# Swapping side chains on a minibinder for a Vibrio HPt domain

The starting design is a 90-residue helical minibinder that rests three of its helices against an HPt domain-containing protein from Vibrio.

Target sequence: MLVLNPKALDKMKTDVGEAHLPVLLECFIGELEEYIVLLNRTDNSDKICADISHSLKSSAASFGADALLQIAIQIDTAVKRNQTICSQKTKAKLIASLESTLAEYQRYL

Starting design: DLYRKLEEKLDEIEKYGSGGPALRFVRRVMEEEFSKAADSDDDDAEENLRKVLKILLKFISPYLEIIKLLDDDDDDDDDIIRRLRRRRRR

A model of the two together, with the target as the first chain:
């Protein structure tokens, strides 16, 4: 499973042009940074984890963050089925994926 | 016009939450380009704004469709993603 799908990056370049691609990637990186901060708070709730996972489905799919997308789908699906999946172990897994994804996209700035 | 069409798409995306990075991107570029057009008496600045608005509308419309598809509780997200990836082979 790819951290960054190069076909999605190429499509983004074509869609917005080379001039706007850095701004687009900065917006995605900003979202990832925001979620890492939220998930690292000691008072975060299952709702925060669920909301982040749901939001990540669309953004990770669009930006080609396929490894992150897989985790977001797993969490979102479990929440929709009323399963307890936002444990500390699950949050740690999500944070690790967010961090590796962030590092990969930062290389293109 | 292009501006109204773009605003309608942005408003629709916001119904699904914060709208994510694609919405932030479109809003940021719109703000920058309107500021440039406002600071210029050059007719080329207005035409450049129109070109950028077309790019933004073309970009955000498929993003809205992805949001709609992945938000539906009855759909299989894995199947949706496989379909989206197959469409990219062109």
């Amino acid at each position: 499973m790819l951290v960054l799908n190069p076909k999605a990056l190429d499509k983004m370049k074509t869609d917005v042009g080379e001039a706007h691609l850095p701004v687009l990637l900065e917006c995605f990186i900003g979202e990832l940074e925001e979620y890492i901060v939220l998930l690292n708070r000691t008072d975060n709730s299952d709702k925060i984890c669920a909301d982040i996972s749901h939001s990540l489905k669309s953004s990770a799919a669009s930006f080609g963050a396929d490894a992150l997308l897989q985790i977001a789908i797993q969490i979102d699906t479990a929440v929709k089925r009323n399963q307890t999946i936002c444990s500390q172990k699950t949050k740690a897994k999500l944070i690790a994926s967010l961090e590796s994804t962030l590092a990969e996209y930062q290389r293109y700035l | 016009d292009l501006y109204r069409k773009l605003e309608e798409k942005l408003d629709e995306i916001e119904k699904y939450g914060s709208g994510g990075p694609a919405l932030r991107f479109v809003r940021r570029v719109m703000e920058e380009e309107f500021s440039k057009a406002a600071d210029s008496d050059d007719d080329d600045a207005e035409e450049n704004l129109r070109k950028v608005l077309k790019i933004l509308l073309k970009f955000i419309s498929p993003y809205l469709e992805i949001i709609k598809l992945l938000d539906d509780d009855d759909d299989d997200d894995d199947d949706i993603i496989r379909r989206l990836r197959r469409r990219r082979r062109r």

Every structure and outcome here is computed; nothing is measured.

Binder helix 2 lays Pro21 and Phe25 on a largely hydrophobic patch around target Leu24 and Cys27. Helix 3 runs from target Val16 to target Lys57, and helix 4 reaches target Asp66 and Ile73.

Each variant is built on, and compared with, the best design so far: the template. Residues belong to the binder unless labelled as the target's.

## p.Asp72Ser

Problem: Is p.Asp72Ser likely to make the binder stickier?

Solution: No, likely unchanged. Either side chain at this loop position only grazes target Lys80. The template stays.

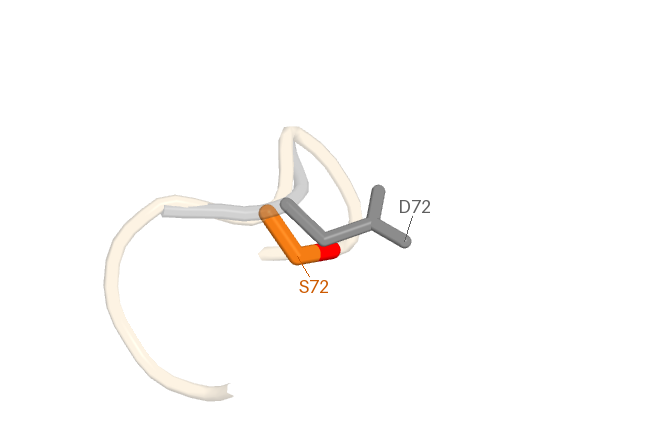
p.Asp72Ser, with the old side chain gray and the new orange; target residues, blue elsewhere, are too distant to draw. In every panel, a dashed line is a polar contact in that particular model; the description keeps to bonds found in a majority of the models.

## p.Arg28Thr + p.Ile67Ser + p.Arg88Ile

Problem: Tighter, looser or the same with these swaps?

Solution: Looser, by prediction. Thr28 still touches target Val23 but cannot replace arginine's salt bridge to target Glu26. Ile88 adds contacts with target Lys7 and Ala8, apparently too little to compensate.

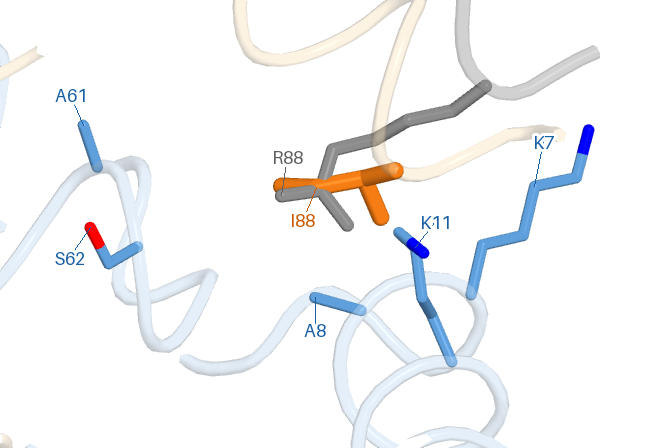
p.Arg88Ile near target Lys7, Ala8 and Lys11.

## p.Ile66Gln + p.Leu70Trp + p.Asp73Glu

Problem: Could this trio cost the binder some grip?

Solution: Yes, the predicted grip loosens greatly, and no reliable pose emerges. Leu70 sits against target Lys57, where bulky tryptophan may not fit, though its effect is not isolated.

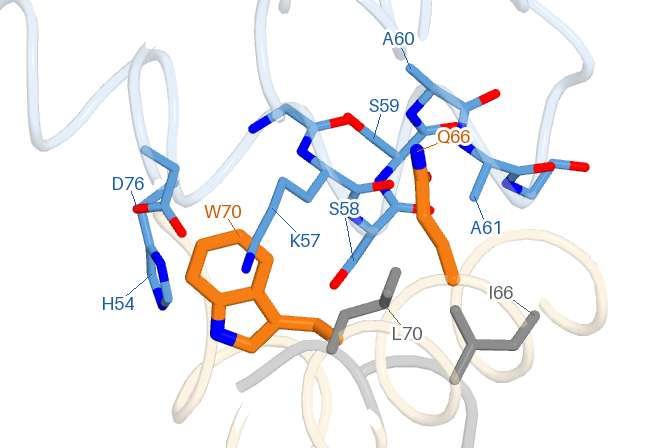
p.Leu70Trp + p.Ile66Gln laid onto the template's pose, near target Lys57, Ser58 and Ala61.

## p.Arg28Trp + p.Asp73Glu + p.Ile81Met

Problem: Is this combination neutral for binding?

Solution: No, it is predicted to be detrimental. Met81 reaches additional target residues, but two salt bridges disappear: Arg28 to target Glu26, and Asp77 to target Lys57.

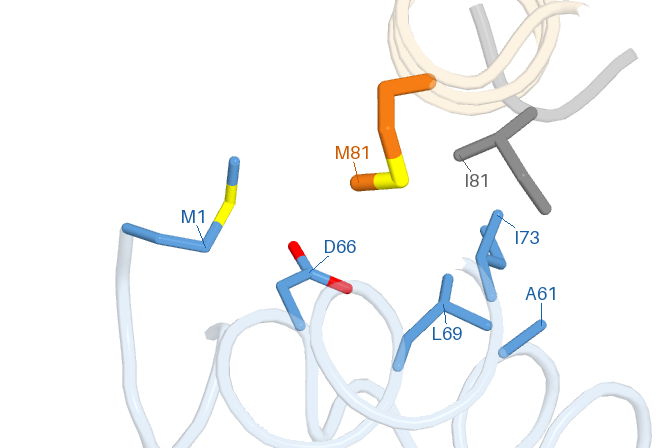
p.Ile81Met near target Met1, Asp66 and Leu69.

## p.Ile55Gly + p.Ile67Ser + p.Arg85Gln

Problem: Do these swaps improve the binder?

Solution: It appears not; predicted binding worsens sharply, leaving the pose uncertain. Glycine removes the side chain touching target Val16 and may destabilize helix 3, while Gln85 lacks the charge that pairs with target Asp66.

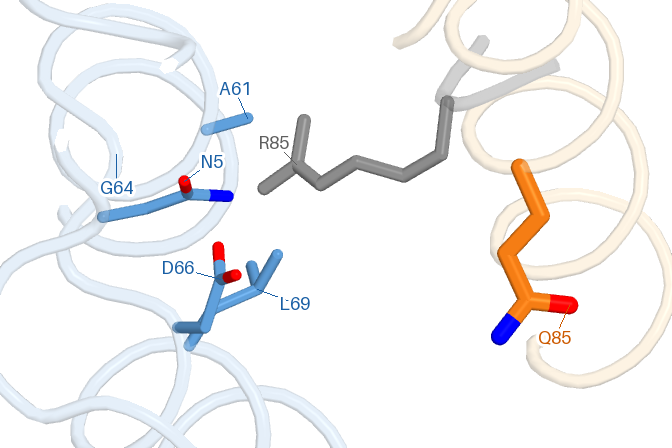
p.Arg85Gln near target Ala61 and Asp66.

## p.Phe25Tyr + p.Arg28Phe + p.Ile66Gln

Problem: Is this variant likely to be stickier?

Solution: No, likely less sticky. Tyr25 hydrogen-bonds to target His20 but leaves target Val16 and Cys27, and position 28 loses its salt bridge. The pose shifts, drawing Pro21 off target Phe28 and Phe63.

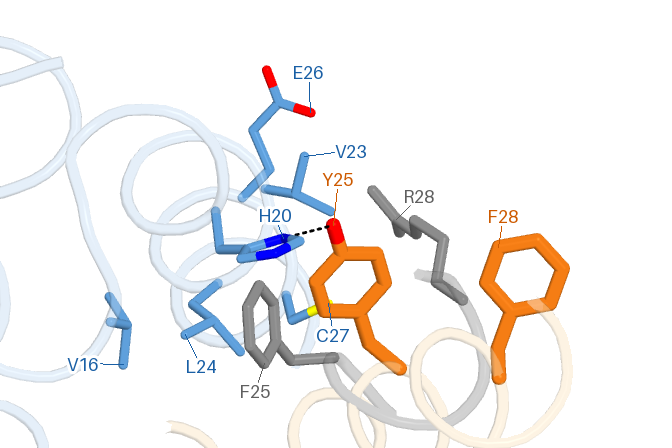
p.Phe25Tyr + p.Arg28Phe near target His20, Val23 and Glu26.

## p.Val52His + p.Leu70Glu + p.Asp73Arg

Problem: What is the verdict: tighter, looser or the same?

Solution: Far looser in the model, with no trustworthy placement. Glu70 puts charge where leucine provides packing, and His52 might disturb the fold, since Val52 has no lasting target contact.

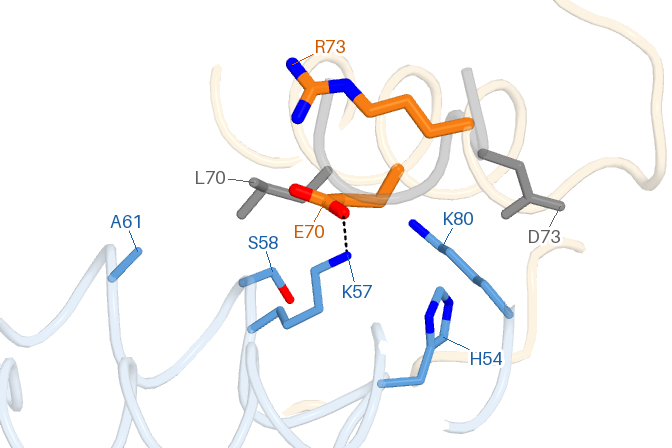
p.Leu70Glu + p.Asp73Arg near target Lys57 and Lys80.

## p.Phe25Leu + p.Glu33Arg + p.Asp73Asn

Problem: Could these swaps weaken the grip?

Solution: Yes, the modelled grip loosens drastically, and the binder cannot be placed confidently. Phe25 spans the patch from target Val16 to Cys27, which leucine may underfill. The other two positions are peripheral but could contribute.

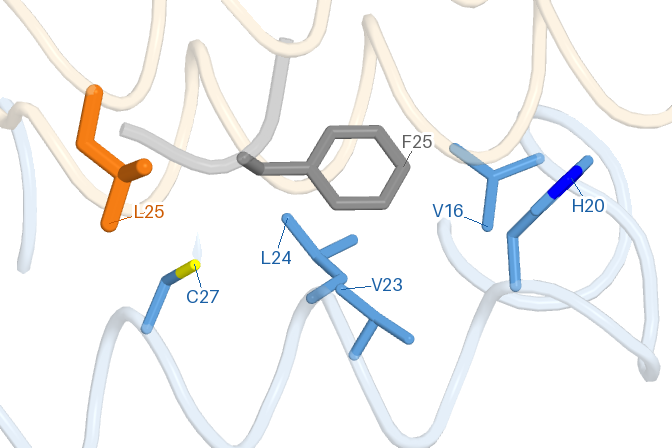
p.Phe25Leu laid onto the template's pose, near target Val16, Leu24 and Cys27.

## p.Pro62Ala + p.Ile67Met + p.Leu70Met

Problem: Is this a neutral change?

Solution: No, it is predicted to be beneficial. Met70 keeps the backbone hydrogen bond to target Lys57 and also reaches target Ala61. Tyr63 gains a hydrogen bond to the backbone of target Ser59. Removing proline may also relax helix 3, so credit cannot be assigned. All three swaps enter the template.

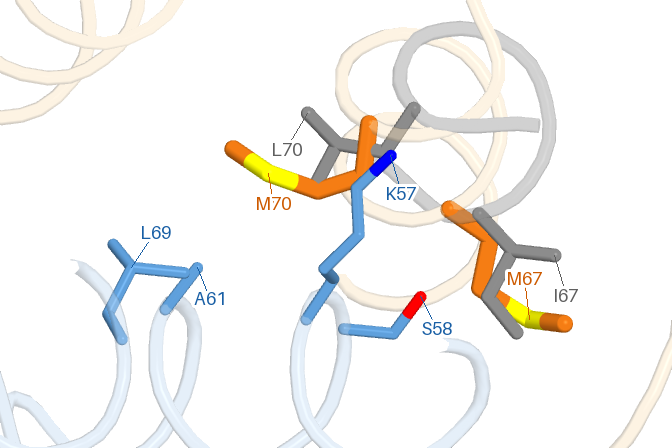
p.Leu70Met + p.Ile67Met near target Lys57, Ser58 and Ala61.

## p.Tyr63Glu + p.Asp75Glu + p.Arg88Lys

Problem: Is the binder improved by this trio?

Solution: It appears not; predicted binding hardly changes. Glu63 trades ring packing for a hydrogen bond to target Ser62. The template's salt bridges from Asp75 to target Arg81 and Arg88 to target Asp66 vanish, perhaps offset by Asp77 pairing again with target Lys57.

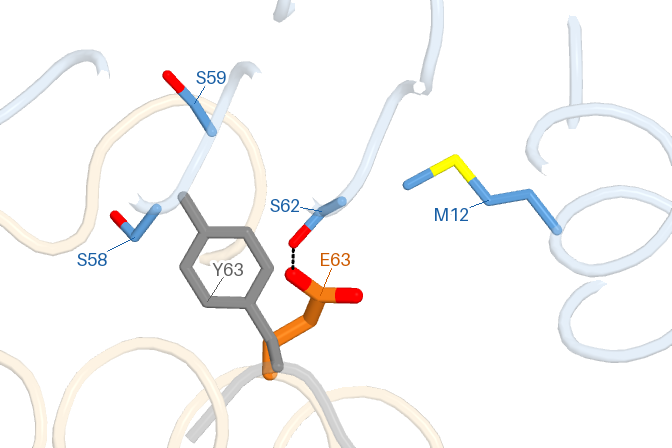
p.Tyr63Glu near target Ser58, Ser59 and Ser62.

## p.Pro21Met

Problem: Is p.Pro21Met likely to make the binder stickier?

Solution: Yes, likely stickier. Like proline, Met21 touches target Cys27, Phe28, Glu31 and Phe63, but its long, flexible side chain probably fits them better. Lys58 also gains a salt bridge to target Asp15. The swap joins the template.

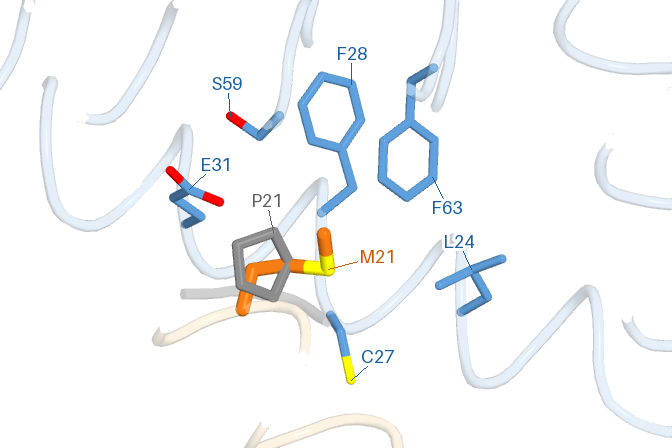
p.Pro21Met near target Cys27, Phe28 and Phe63.

## p.Asp1Ser + p.Lys15Ser + p.Arg87Phe

Problem: Does binding come out tighter, looser or the same?

Solution: Tighter, as computed. None of these positions holds a steady target contact before or after, so the contacts do not explain the gain. All three swaps carry forward.

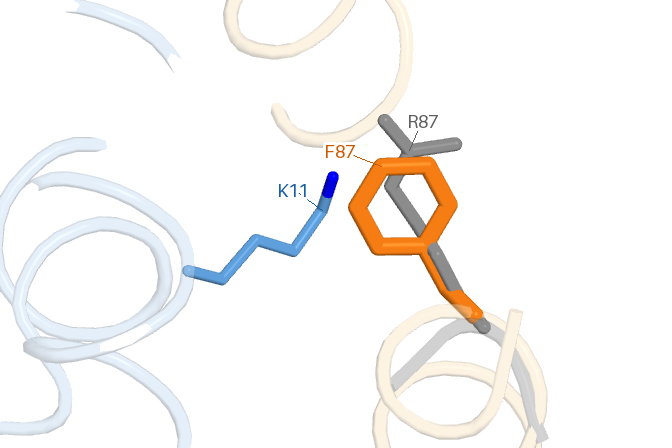
p.Arg87Phe near target Lys11.

## p.Glu12Ile + p.Tyr63Phe + p.Arg85Gln

Problem: Could this combination cost some grip?

Solution: No, the expected grip stays about as before. Phe63 still lies against target Ser58 and Ser62, suggesting that tyrosine's hydrogen bond is dispensable. Positions 12 and 85 have no lasting target contact in this template.

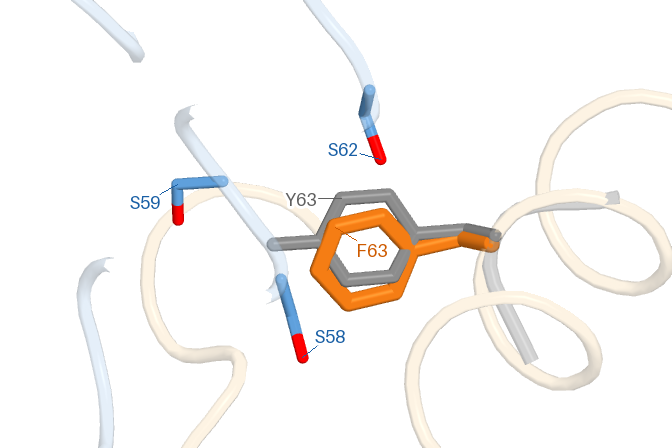
p.Tyr63Phe near target Ser58, Ser59 and Ser62.

## p.Lys58Arg

Problem: Is p.Lys58Arg neutral for binding?

Solution: Yes, it is predicted to be neutral. Arginine stays against target Asp15, replacing the salt bridge with a hydrogen bond to its backbone. The template keeps lysine.

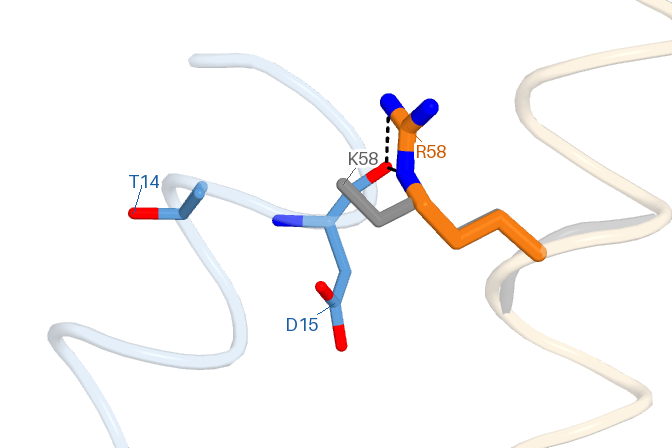
p.Lys58Arg near target Thr14 and Asp15.

## p.Phe87Leu

Problem: Does p.Phe87Leu improve the binder?

Solution: It appears not; modelled binding holds level. Neither side chain steadily engages the target, so the ring seems unnecessary.

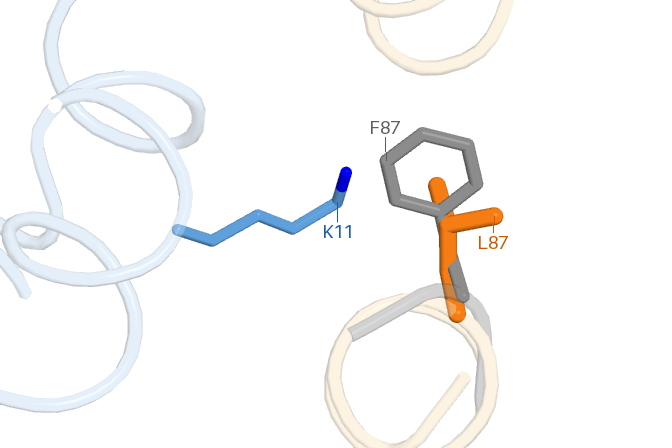
p.Phe87Leu near target Lys11.

## p.Ile66Ser

Problem: Is p.Ile66Ser likely to add stickiness?

Solution: No, the binder is likely less sticky. Isoleucine rests on target Ser58 and Ser62, whereas serine offers only a hydrogen bond to the latter. Asp77 and Ile81 also lose touch with target Ile73. Even on this polar surface, filling space seems to matter more than adding a hydrogen bond.

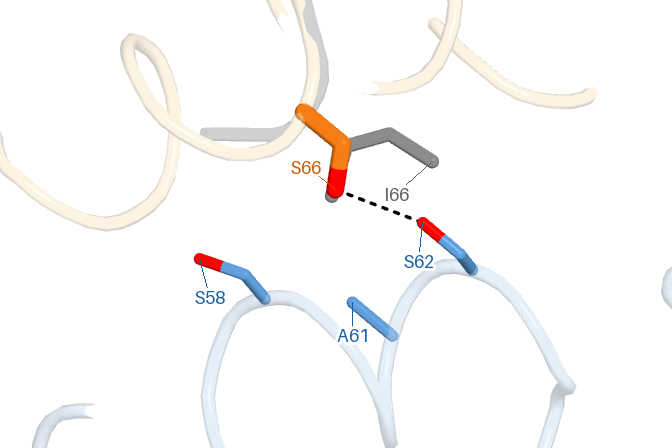
p.Ile66Ser near target Ser58, Ala61 and Ser62.

## p.Arg28Phe + p.Met67Asn + p.Arg88Trp

Problem: Your verdict on these swaps: tighter, looser or the same?

Solution: Far looser, by prediction. Both aromatics find new packing, and Asn67 hydrogen-bonds to target Ser58. However, the arginines' salt bridges to target Glu26 and Asp66 are gone, and Met21, Tyr63 and Ile66 each shed a contact. Together, these losses probably outweigh the gains.

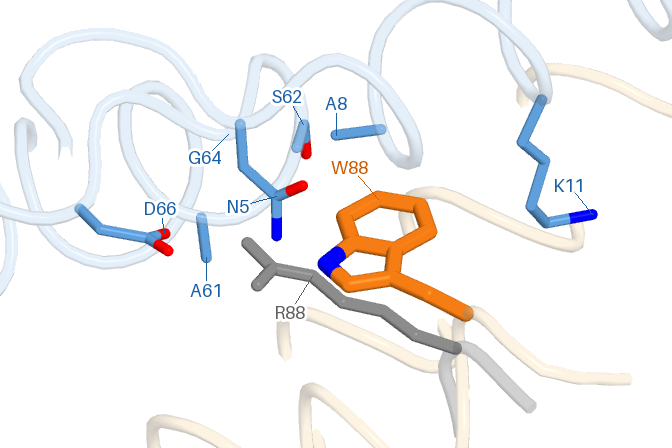
p.Arg88Trp near target Lys11, Ala61 and Asp66.

## What this target wants

The best design carries p.Asp1Ser + p.Lys15Ser + p.Pro21Met + p.Pro62Ala + p.Ile67Met + p.Leu70Met + p.Arg87Phe. It is predicted to bind far better than the start, through a confidently modelled interface.

Final design: SLYRKLEEKLDEIESYGSGGMALRFVRRVMEEEFSKAADSDDDDAEENLRKVLKILLKFISAYLEIMKLMDDDDDDDDDIIRRLRRFRRR

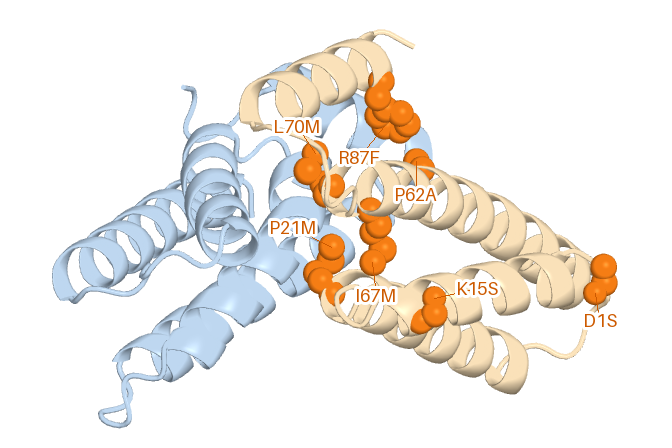
The final complex, with the target pale blue, the binder pale orange and changed side chains as orange spheres.

The predictions favor hydrophobic side chains on two surfaces. Met21, Phe25, Ile55 and Phe59 cover the patch that includes target Val16, Leu24, Cys27 and Phe28, while Ile66 and Met70 lie along target Lys57 to Ser62. Single swaps directly support methionine over proline at 21 and isoleucine over serine at 66; the rest is inferred from contacts and combined swaps.

Around these surfaces, the predictions favor positive charges facing target acids: Arg28 by target Glu26, lysine or arginine at 58 by target Asp15 and, less clearly, Arg88 by target Asp66. Every variant replacing Arg28 fares worse, though each carries other swaps. Positions 63, 72 and 87 tolerate the alternatives tried on them without a predicted loss.

The predictions argue against shrinking Ile66 to serine and, more tentatively, against replacing Phe25, trading Arg28 for an uncharged residue, or placing glycine at 55 or tryptophan or glutamate at 70.